Editing a nanobody against Pcc1

The only tryptophan in Pcc1, a protein from Euryarchaeota annotated as a transcription factor, lies on a helical surface that mixes nonpolar side chains with acidic ones. That surface is the site for the 113-residue nanobody edited here. All structures and outcomes are predictions from a model, and none has been checked by experiment.

Target sequence: MKDAHIEIVYIHEKAKDIERLLRIEEDSSPFYKTKSQIKTEGNILKIEIESEDIPALRGSFNTFMNWLMAIEEGMKL

Starting nanobody: QVQLQESGGGLVQPGGSLRLSCAASGTSFSSRAMGWYRQAPGKERELVASIFSSDYVIYAESVEGRFTISRDNVKNTLYLQMNSLKPEDTAMYYCRDLLTGSWGQGTQVTVSS

Structure prediction before any mutation:
């Protein structure tokens, strides 16, 4: 049995606002073969992605990065 | 699977307006994060505006107050209304599906007197 994990740790004053946006995108997106969780604690945003399928894991990671990059560029981050 | 096609670019005088359209085919994108990007000659592609599935919008500082991103869920079309255009807005404009990372082919906007 194989299982792979990615954790993205992003530190920002607006971590809660970013989490709220990402949760909405995550909930409305059809992630195939991956499980993800988004958590905040203070200024720390954590995105955890897990899969038994490496290509699916890479795809989900890229999606979260696309969302984060757009949020960061537009919020004067 | 998502195919994006931009239109509405052209030549316009400074102070003028243009409305760009991005039609999606293959699947609905009305509940997806979408963005408009631009690339001027000799520069890297940069974000201009994005709209998230919640309809929250984010603008680059350089276009804030002049550009408006919107979408029509019935037509499955993303829009960029560009007002008060300046020569520095001259670029190839692309729409992007942020879920898949897919790009459109681009539409040229040229602001020149």
């Amino acid at each position: 049995m194989k299982d792979a994990h990615i954790e993205i740790v992003y530190i920002h004053e607006k971590a809660k606002d970013i989490e709220r946006l990402l949760r909405i995108e995550e909930d409305s997106s059809p992630f195939y073969k991956t499980k993800s969780q988004i958590k905040t604690e203070g200024n720390i945003l954590k995105i955890e992605i897990e899969s038994e399928d490496i290509p699916a894991l890479r795809g989900s990671f890229n999606t979260f990065m696309n969302w984060l990059m757009a949020i960061e560029e537009g919020m004067k981050l | 699977q998502v195919q994006l096609q931009e239109s509405g670019g052209g030549l316009v005088q400074p102070g003028g307006s243009l409305r760009l359209s991005c039609a999606a085919s293959g699947t609905s994108f009305s509940s997806r994060a979408m963005g408009w990007y631009r690339q001027a000659p000799g520069k890297e592609r940069e974000l201009v505006a994005s709209i998230f599935s919640s309809d929250y919008v984010i603008y680059a500082e350089s276009v804030e107050g002049r550009f408006t991103i919107s979408r029509d869920n019935v037509k499955n079309t993303l829009y960029l209304q560009m007002n008060s255009l300046k020569p520095e807005d001259t670029a190839m404009y692309y729409c992007r599906d942020l879920l898949t990372g897919s790009w459109g082919q681009g539409t040229q906007v040229t602001v020149s007197s």

Numbering is sequential along each chain and follows no antibody scheme. At the start, the binder's CDR2 loop lies against the target's Leu21, Ile24, Glu25, Ser28, Ile71 and Gly74. CDR3 makes backbone hydrogen bonds to the target's Thr63 and Asn66, and framework Leu47 rests on its Ala70 and Glu73. Every edit is in the binder, and each candidate is built from and compared with the best design so far.

Candidate 1. With F52P and Y59W, predicted binding is reduced. In CDR2, Phe52 lies against the target's Glu25 and Ile71, while Tyr59 only grazes its Gly74. The variant cannot be placed reliably, so its contacts are unknown. Proline removes an aromatic ring and constrains the backbone, a plausible cost, though either edit could be responsible.

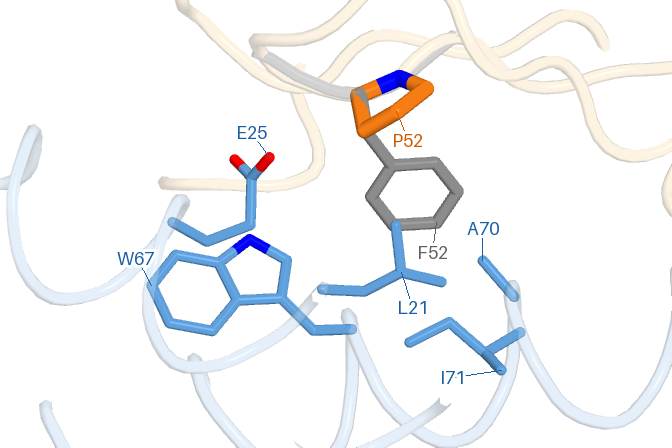
F52P overlaid on the earlier pose, with the old side chain gray, the new one orange and target residues, including Glu25 and Ile71, blue. Throughout, dashed lines are the polar contacts of just the one model drawn; the text counts only contacts that most of the models share.

Candidate 2. S54G and L98K are predicted to impair binding. Ser54 in CDR2 touches the target's Ile24, and the backbone of Leu98 in CDR3 hydrogen-bonds to its Asn66. No dependable pose emerges. Glycine may loosen the loop, and lysine puts a charge where a nonpolar group was.

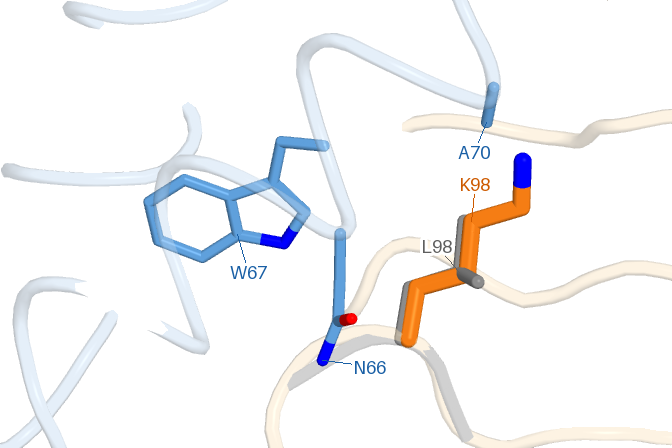
L98K overlaid on the earlier pose, near the target's Asn66, Trp67 and Ala70.

Candidate 3. The pair F52L and Y59F comes out behind in the prediction. Both edits are fairly conservative, yet the binder's placement becomes uncertain. Since Tyr59 hardly meets the target, the likelier cause is that leucine cannot replace the flat ring of Phe52 against the target's Ile71.

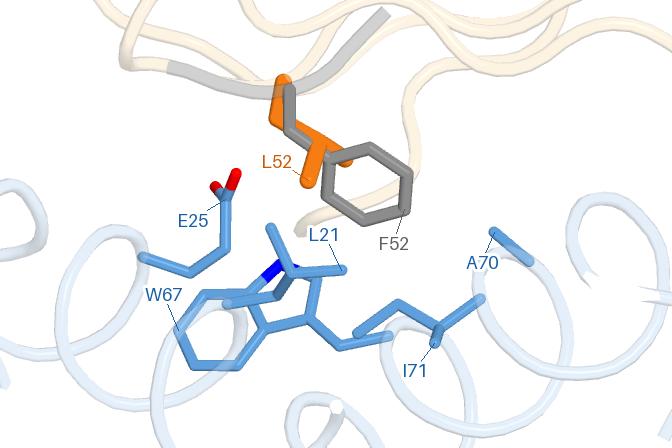
F52L, with the target's Leu21, Glu25, Trp67, Ala70 and Ile71.

Candidate 4. With S54F and R96H, predicted binding is weaker. A bulky ring replaces the serine beside the target's Ile24, and histidine shortens a CDR3 arginine that only brushes its Asn66. The model finds no convincing arrangement, and the old contacts do not reveal which edit is to blame.

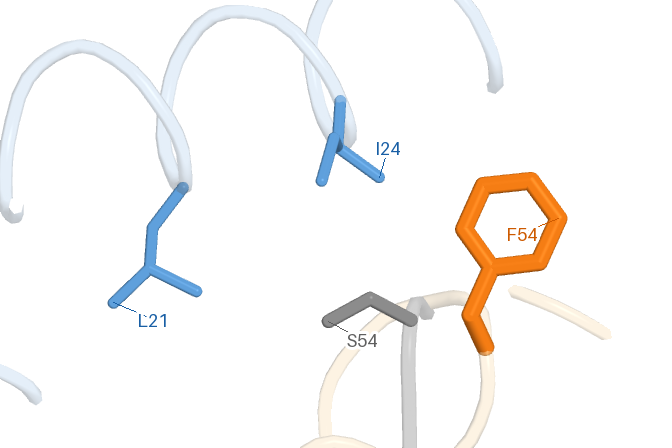
S54F, with the target's Leu21 and Ile24.

Candidate 5. S53A and S54K are predicted to improve binding greatly. Ser53 hydrogen-bonded to the target's Glu25 and Ser28. Ala53 gives up the side-chain bonds, keeps the backbone bond to Glu25 and nestles against Ile24 and Glu25. Lys54 still touches Ile24, and its charge may suit this acidic stretch.

The pose also shifts. The binder's Tyr37 gains a hydrogen bond to the target's Glu73, and Leu47 moves from Glu73 to Gly74 and Lys76. The binder's Phe52 leaves the target's Glu25, and Ile58 leaves Gly74. The gain may owe much to this reseating and cannot be assigned to one edit. Both are carried forward.

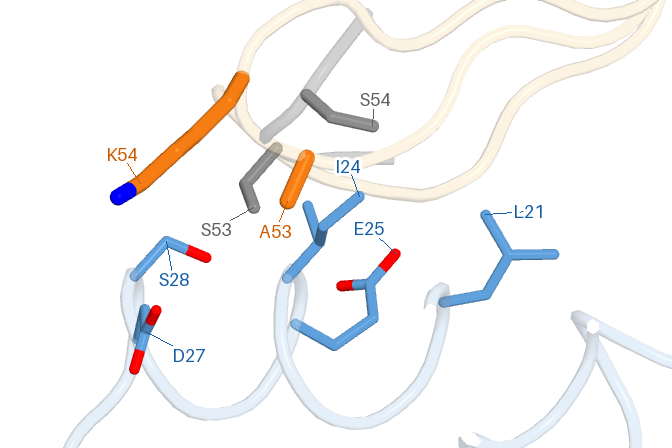
S53A and S54K, with the target's Leu21, Ile24, Glu25, Asp27 and Ser28.

Candidate 6. After I58L, predicted binding is stronger. This CDR2 position now faces the target's terminal Leu77, and both isomers pack against it. Leucine branches farther from the backbone and may fit more comfortably, but the contacts explain little: the visible gain is elsewhere, between the binder's Lys54 and the target's Ser28. The edit is kept.

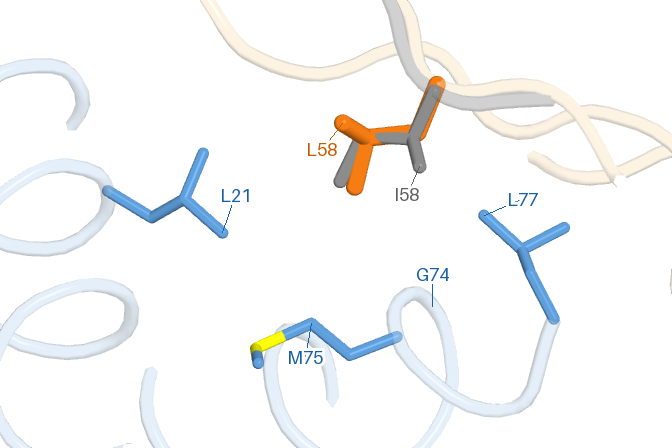
I58L, with the target's Leu21, Gly74, Met75 and Leu77.

Candidate 7. With A33Y and F52K, the nanobody is expected to be a much weaker binder. In the current pose Phe52 covers the target's Leu21, Ile71 and Gly74, and Ala33 in CDR1 just reaches its Ala70. The variant has no trustworthy pose. Lysine would bring a charge onto a nonpolar patch, and tyrosine may crowd the space beside it.

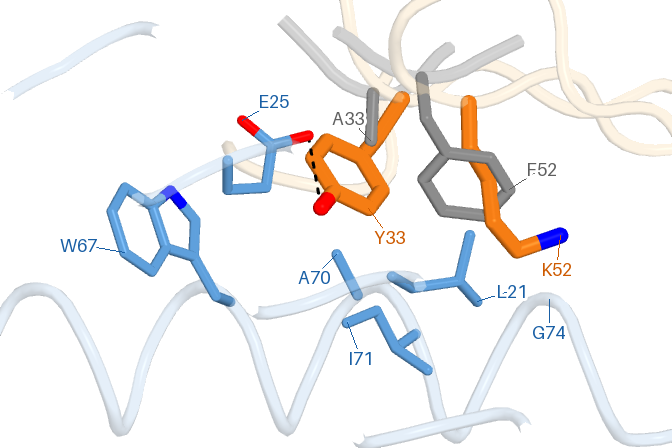
A33Y and F52K, with target residues including Leu21, Ala70, Ile71 and Gly74.

Candidate 8. L98R sharply reduces predicted binding. Leu98 now lies against the target's Ala70 and Glu73, and with arginine there the binder cannot be placed with any certainty. A nearby glutamate might seem to invite a positive charge, but this position apparently needs nonpolar packing, which also fits the lysine in candidate 2.

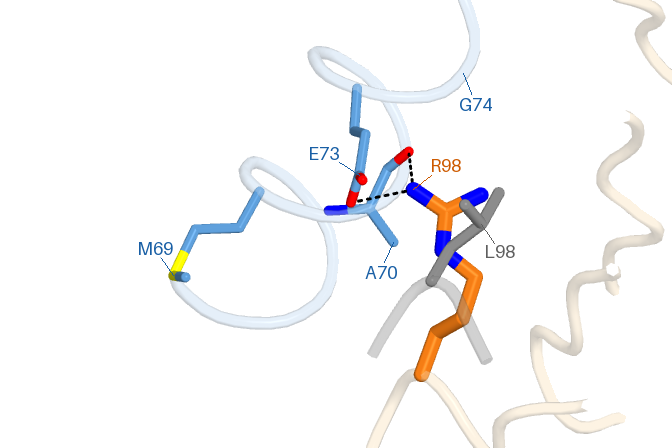
L98R, with the target's Met69, Ala70, Glu73 and Gly74.

Candidate 9. With Y59P and L98F, predicted binding is essentially unchanged. Proline, like tyrosine, only skims the target's Leu77. Phe98 keeps the leucine's contacts with the target's Ala70 and Glu73 and extends to Gly74. Position 98 thus seems to accept a larger nonpolar group, without evident benefit. Neither edit is retained.

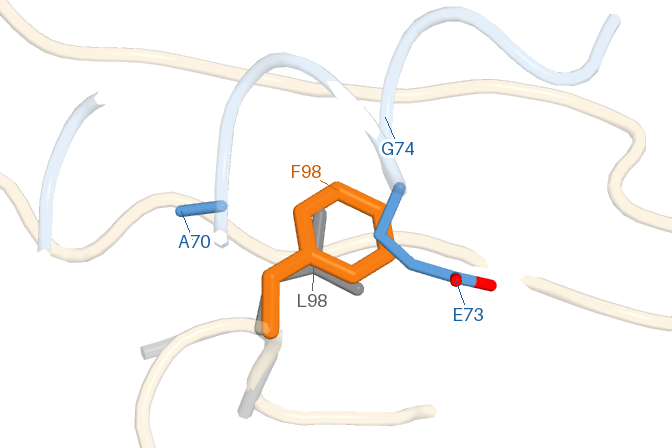
L98F, with the target's Ala70, Glu73 and Gly74.

Candidate 10. R96H, this time alone, comes out far behind in the prediction. In the best design so far, Arg96 forms a salt bridge with the target's Glu73. Histidine, shorter and mostly neutral, makes no lasting contact. The pose shifts: the binder's Leu47 abandons the target's Gly74, Lys76 and Leu77 for Glu73, while Ala33 and Phe52 meet the target's Glu25. The salt bridge probably helps hold the binder in register.

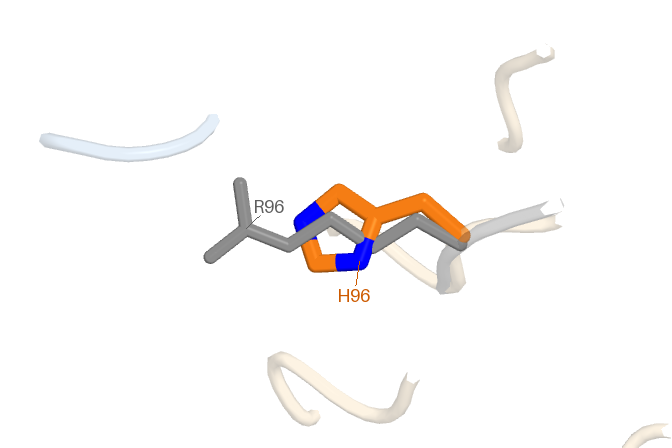
R96H, with the old binder overlaid on the new pose and no target residue close enough to draw.

Candidate 11. S31G leaves predicted binding about the same. Ser31 in CDR1 hydrogen-bonds to the target's Ser28, whereas glycine makes only a glancing contact with its Glu25. The lost bond seems to be worth little, perhaps because water can satisfy both partners equally well. The edit is not adopted.

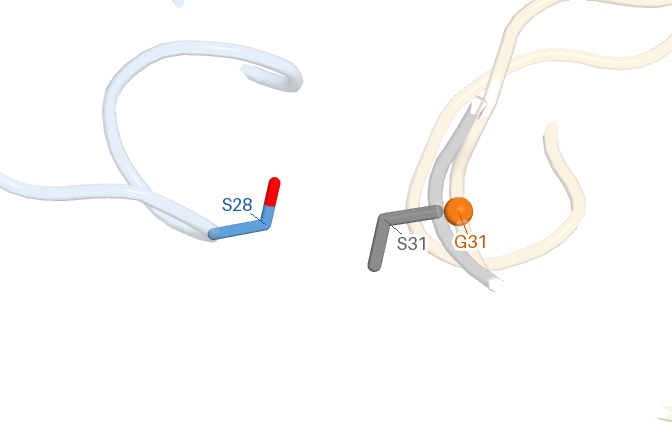
S31G, with the target's Ser28.

Candidate 12. S50H and F52R are predicted to impair binding severely. Ser50 in CDR2 sits against the target's Gly74 and hydrogen-bonds to its backbone, a close approach that may leave no room for histidine. Arginine puts a charge on the patch that Phe52 covers. No reliable pose is found, and either edit could account for that.

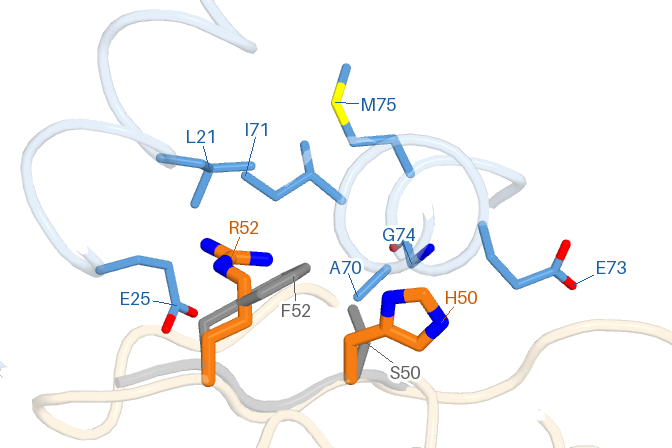
S50H and F52R overlaid on the earlier pose, near target residues including Leu21, Ile71 and Gly74.

Candidate 13. With F52G and L58I, predicted binding is much weaker. Glycine removes the ring from the target's Leu21, Ile71 and Gly74, and isoleucine reverses the gain of candidate 6 beside its Leu77. The binder's position is unresolved. Both edits probably contribute.

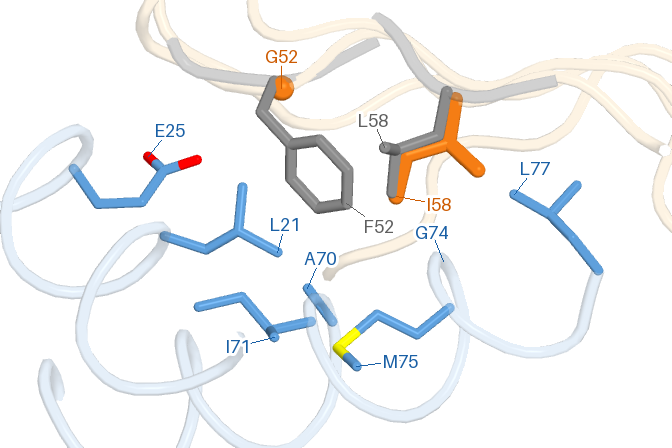
F52G and L58I overlaid on the earlier pose, near target residues including Leu21, Ile71, Gly74 and Leu77.

Candidate 14. F52Y greatly reduces predicted binding. Tyrosine keeps the packing on the target's Leu21, Ile71 and Gly74 and even adds a hydrogen bond to the backbone of Ile71, so the contacts do not explain the loss. One possibility is that fitting a hydroxyl into this nonpolar patch costs more, in crowding and lost hydration, than the bond returns.

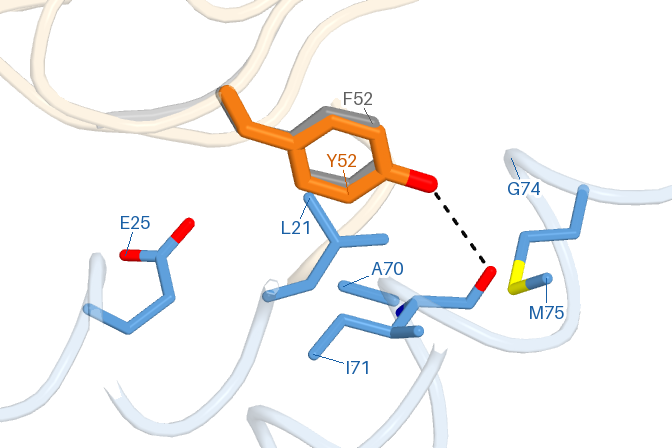
F52Y, with target residues including Leu21, Ile71, Gly74 and Met75.

Candidate 15. L58W is expected to make a far weaker binder. Tryptophan trades the target's Leu77 for its Met75 and Lys76. The binder's Tyr37 and Phe52 gain some packing, but Leu47 loses the target's Leu77, and Ala53 loses both its packing and its backbone bond with the target's Glu25. The large ring seems to disturb the fit at both ends of the site.

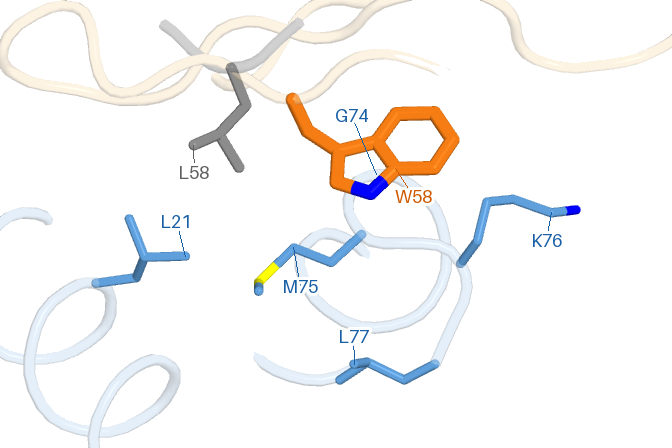
L58W, with the target's Leu21, Gly74, Met75, Lys76 and Leu77.

Candidate 16. F52V with A53R falls well behind in the prediction. Valine holds the target's Leu21 but no longer reaches Ile71 or Gly74. Arg53 hydrogen-bonds to the backbone of the target's Leu21 and Leu22 and lies against Ile24 and Trp67, but the bond to Glu25 is gone. New packing elsewhere on the target's Met75 and Trp67 evidently does not make up for the losses.

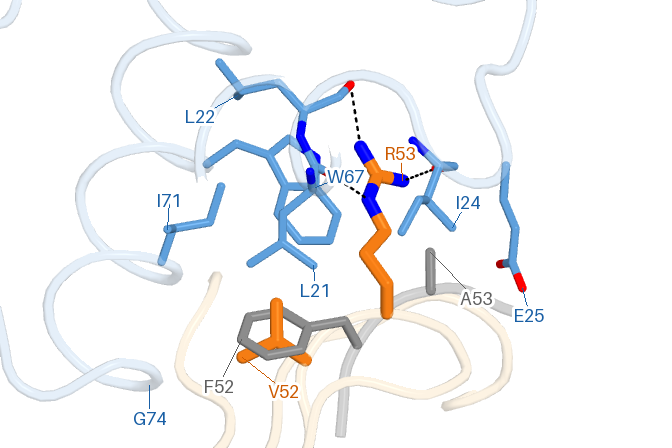
F52V and A53R, with target residues including Leu21, Leu22, Ile24, Trp67 and Ile71.

Candidate 17. With F29V and A33P, both in CDR1, predicted binding is improved. Position 29 has no persistent target contact before or after. Pro33 packs against the target's Ala70, which alanine scarcely reached, and the binder's Tyr37 adds packing on the target's Glu73. Proline may fill a small gap and steady the loop, although an indirect effect of Val29 cannot be excluded. Both edits are carried forward.

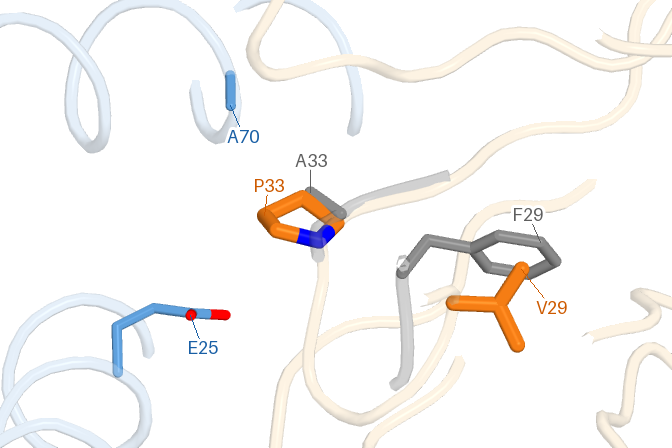
F29V and A33P, with the target's Glu25 and Ala70.

Candidate 18. A53Y and Y56E are predicted to weaken binding. Tyr53 preserves the alanine's contacts and spreads onto the target's Asp27 and Ser28. In the same loop, Tyr56 lay across the target's Arg20, Leu21 and Ile24; glutamate forms a salt bridge with Arg20 and keeps Ile24 but loses Leu21. Nonpolar cover may matter more here than the ion pair, or Tyr53 may be too bulky. Neither edit is kept.

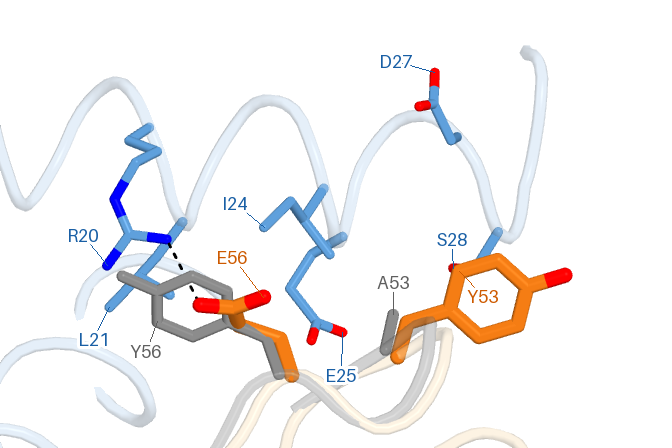
A53Y and Y56E, with the target's Arg20, Leu21, Ile24, Glu25, Asp27 and Ser28.

The best design overall is candidate 17, which carries F29V, A33P, S53A, S54K and I58L. Its interface is modelled with confidence, and its predicted binding is far stronger than that of the starting nanobody.

Final sequence: QVQLQESGGGLVQPGGSLRLSCAASGTSVSSRPMGWYRQAPGKERELVASIFAKDYVLYAESVEGRFTISRDNVKNTLYLQMNSLKPEDTAMYYCRDLLTGSWGQGTQVTVSS

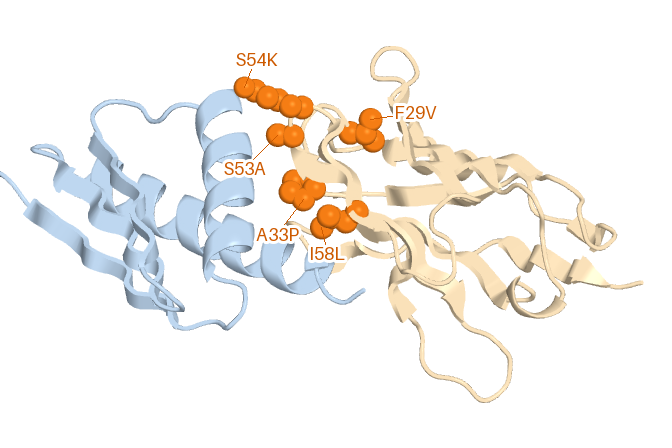
The final complex, with the target pale blue, the binder pale orange and side chains that differ from the start as orange spheres.

Against this target, the predictions favor a nonpolar center held by a few well-placed polar contacts. The binder's Phe52 covers the target's Leu21, Ile71 and Gly74, and every candidate that replaces it falls behind, although only tyrosine is tried alone. Arg96 supplies a salt bridge to the target's Glu73, supported by a hydrogen bond from Tyr37. The small Ser50 reaches the backbone of the target's Gly74.

Around that center, the predictions favor Ala53 with Lys54 along the target's Ile24 to Asp27, with the backbone bond to Glu25 intact and Tyr56 over Leu21. They prefer leucine at binder position 58, joining Leu47 on the target's Leu77. Facing the target's Ala70, they favor a nonpolar residue at 98 and proline at 33, the latter tried only with Val29. Binder positions 31 and 59 appear more forgiving.

The predictions argue against positive charge at 98, tryptophan at 58, histidine at 96 and even an added hydroxyl at 52. A new hydrogen bond or salt bridge does not by itself improve predicted binding, so each is best judged alongside the packing it may disturb.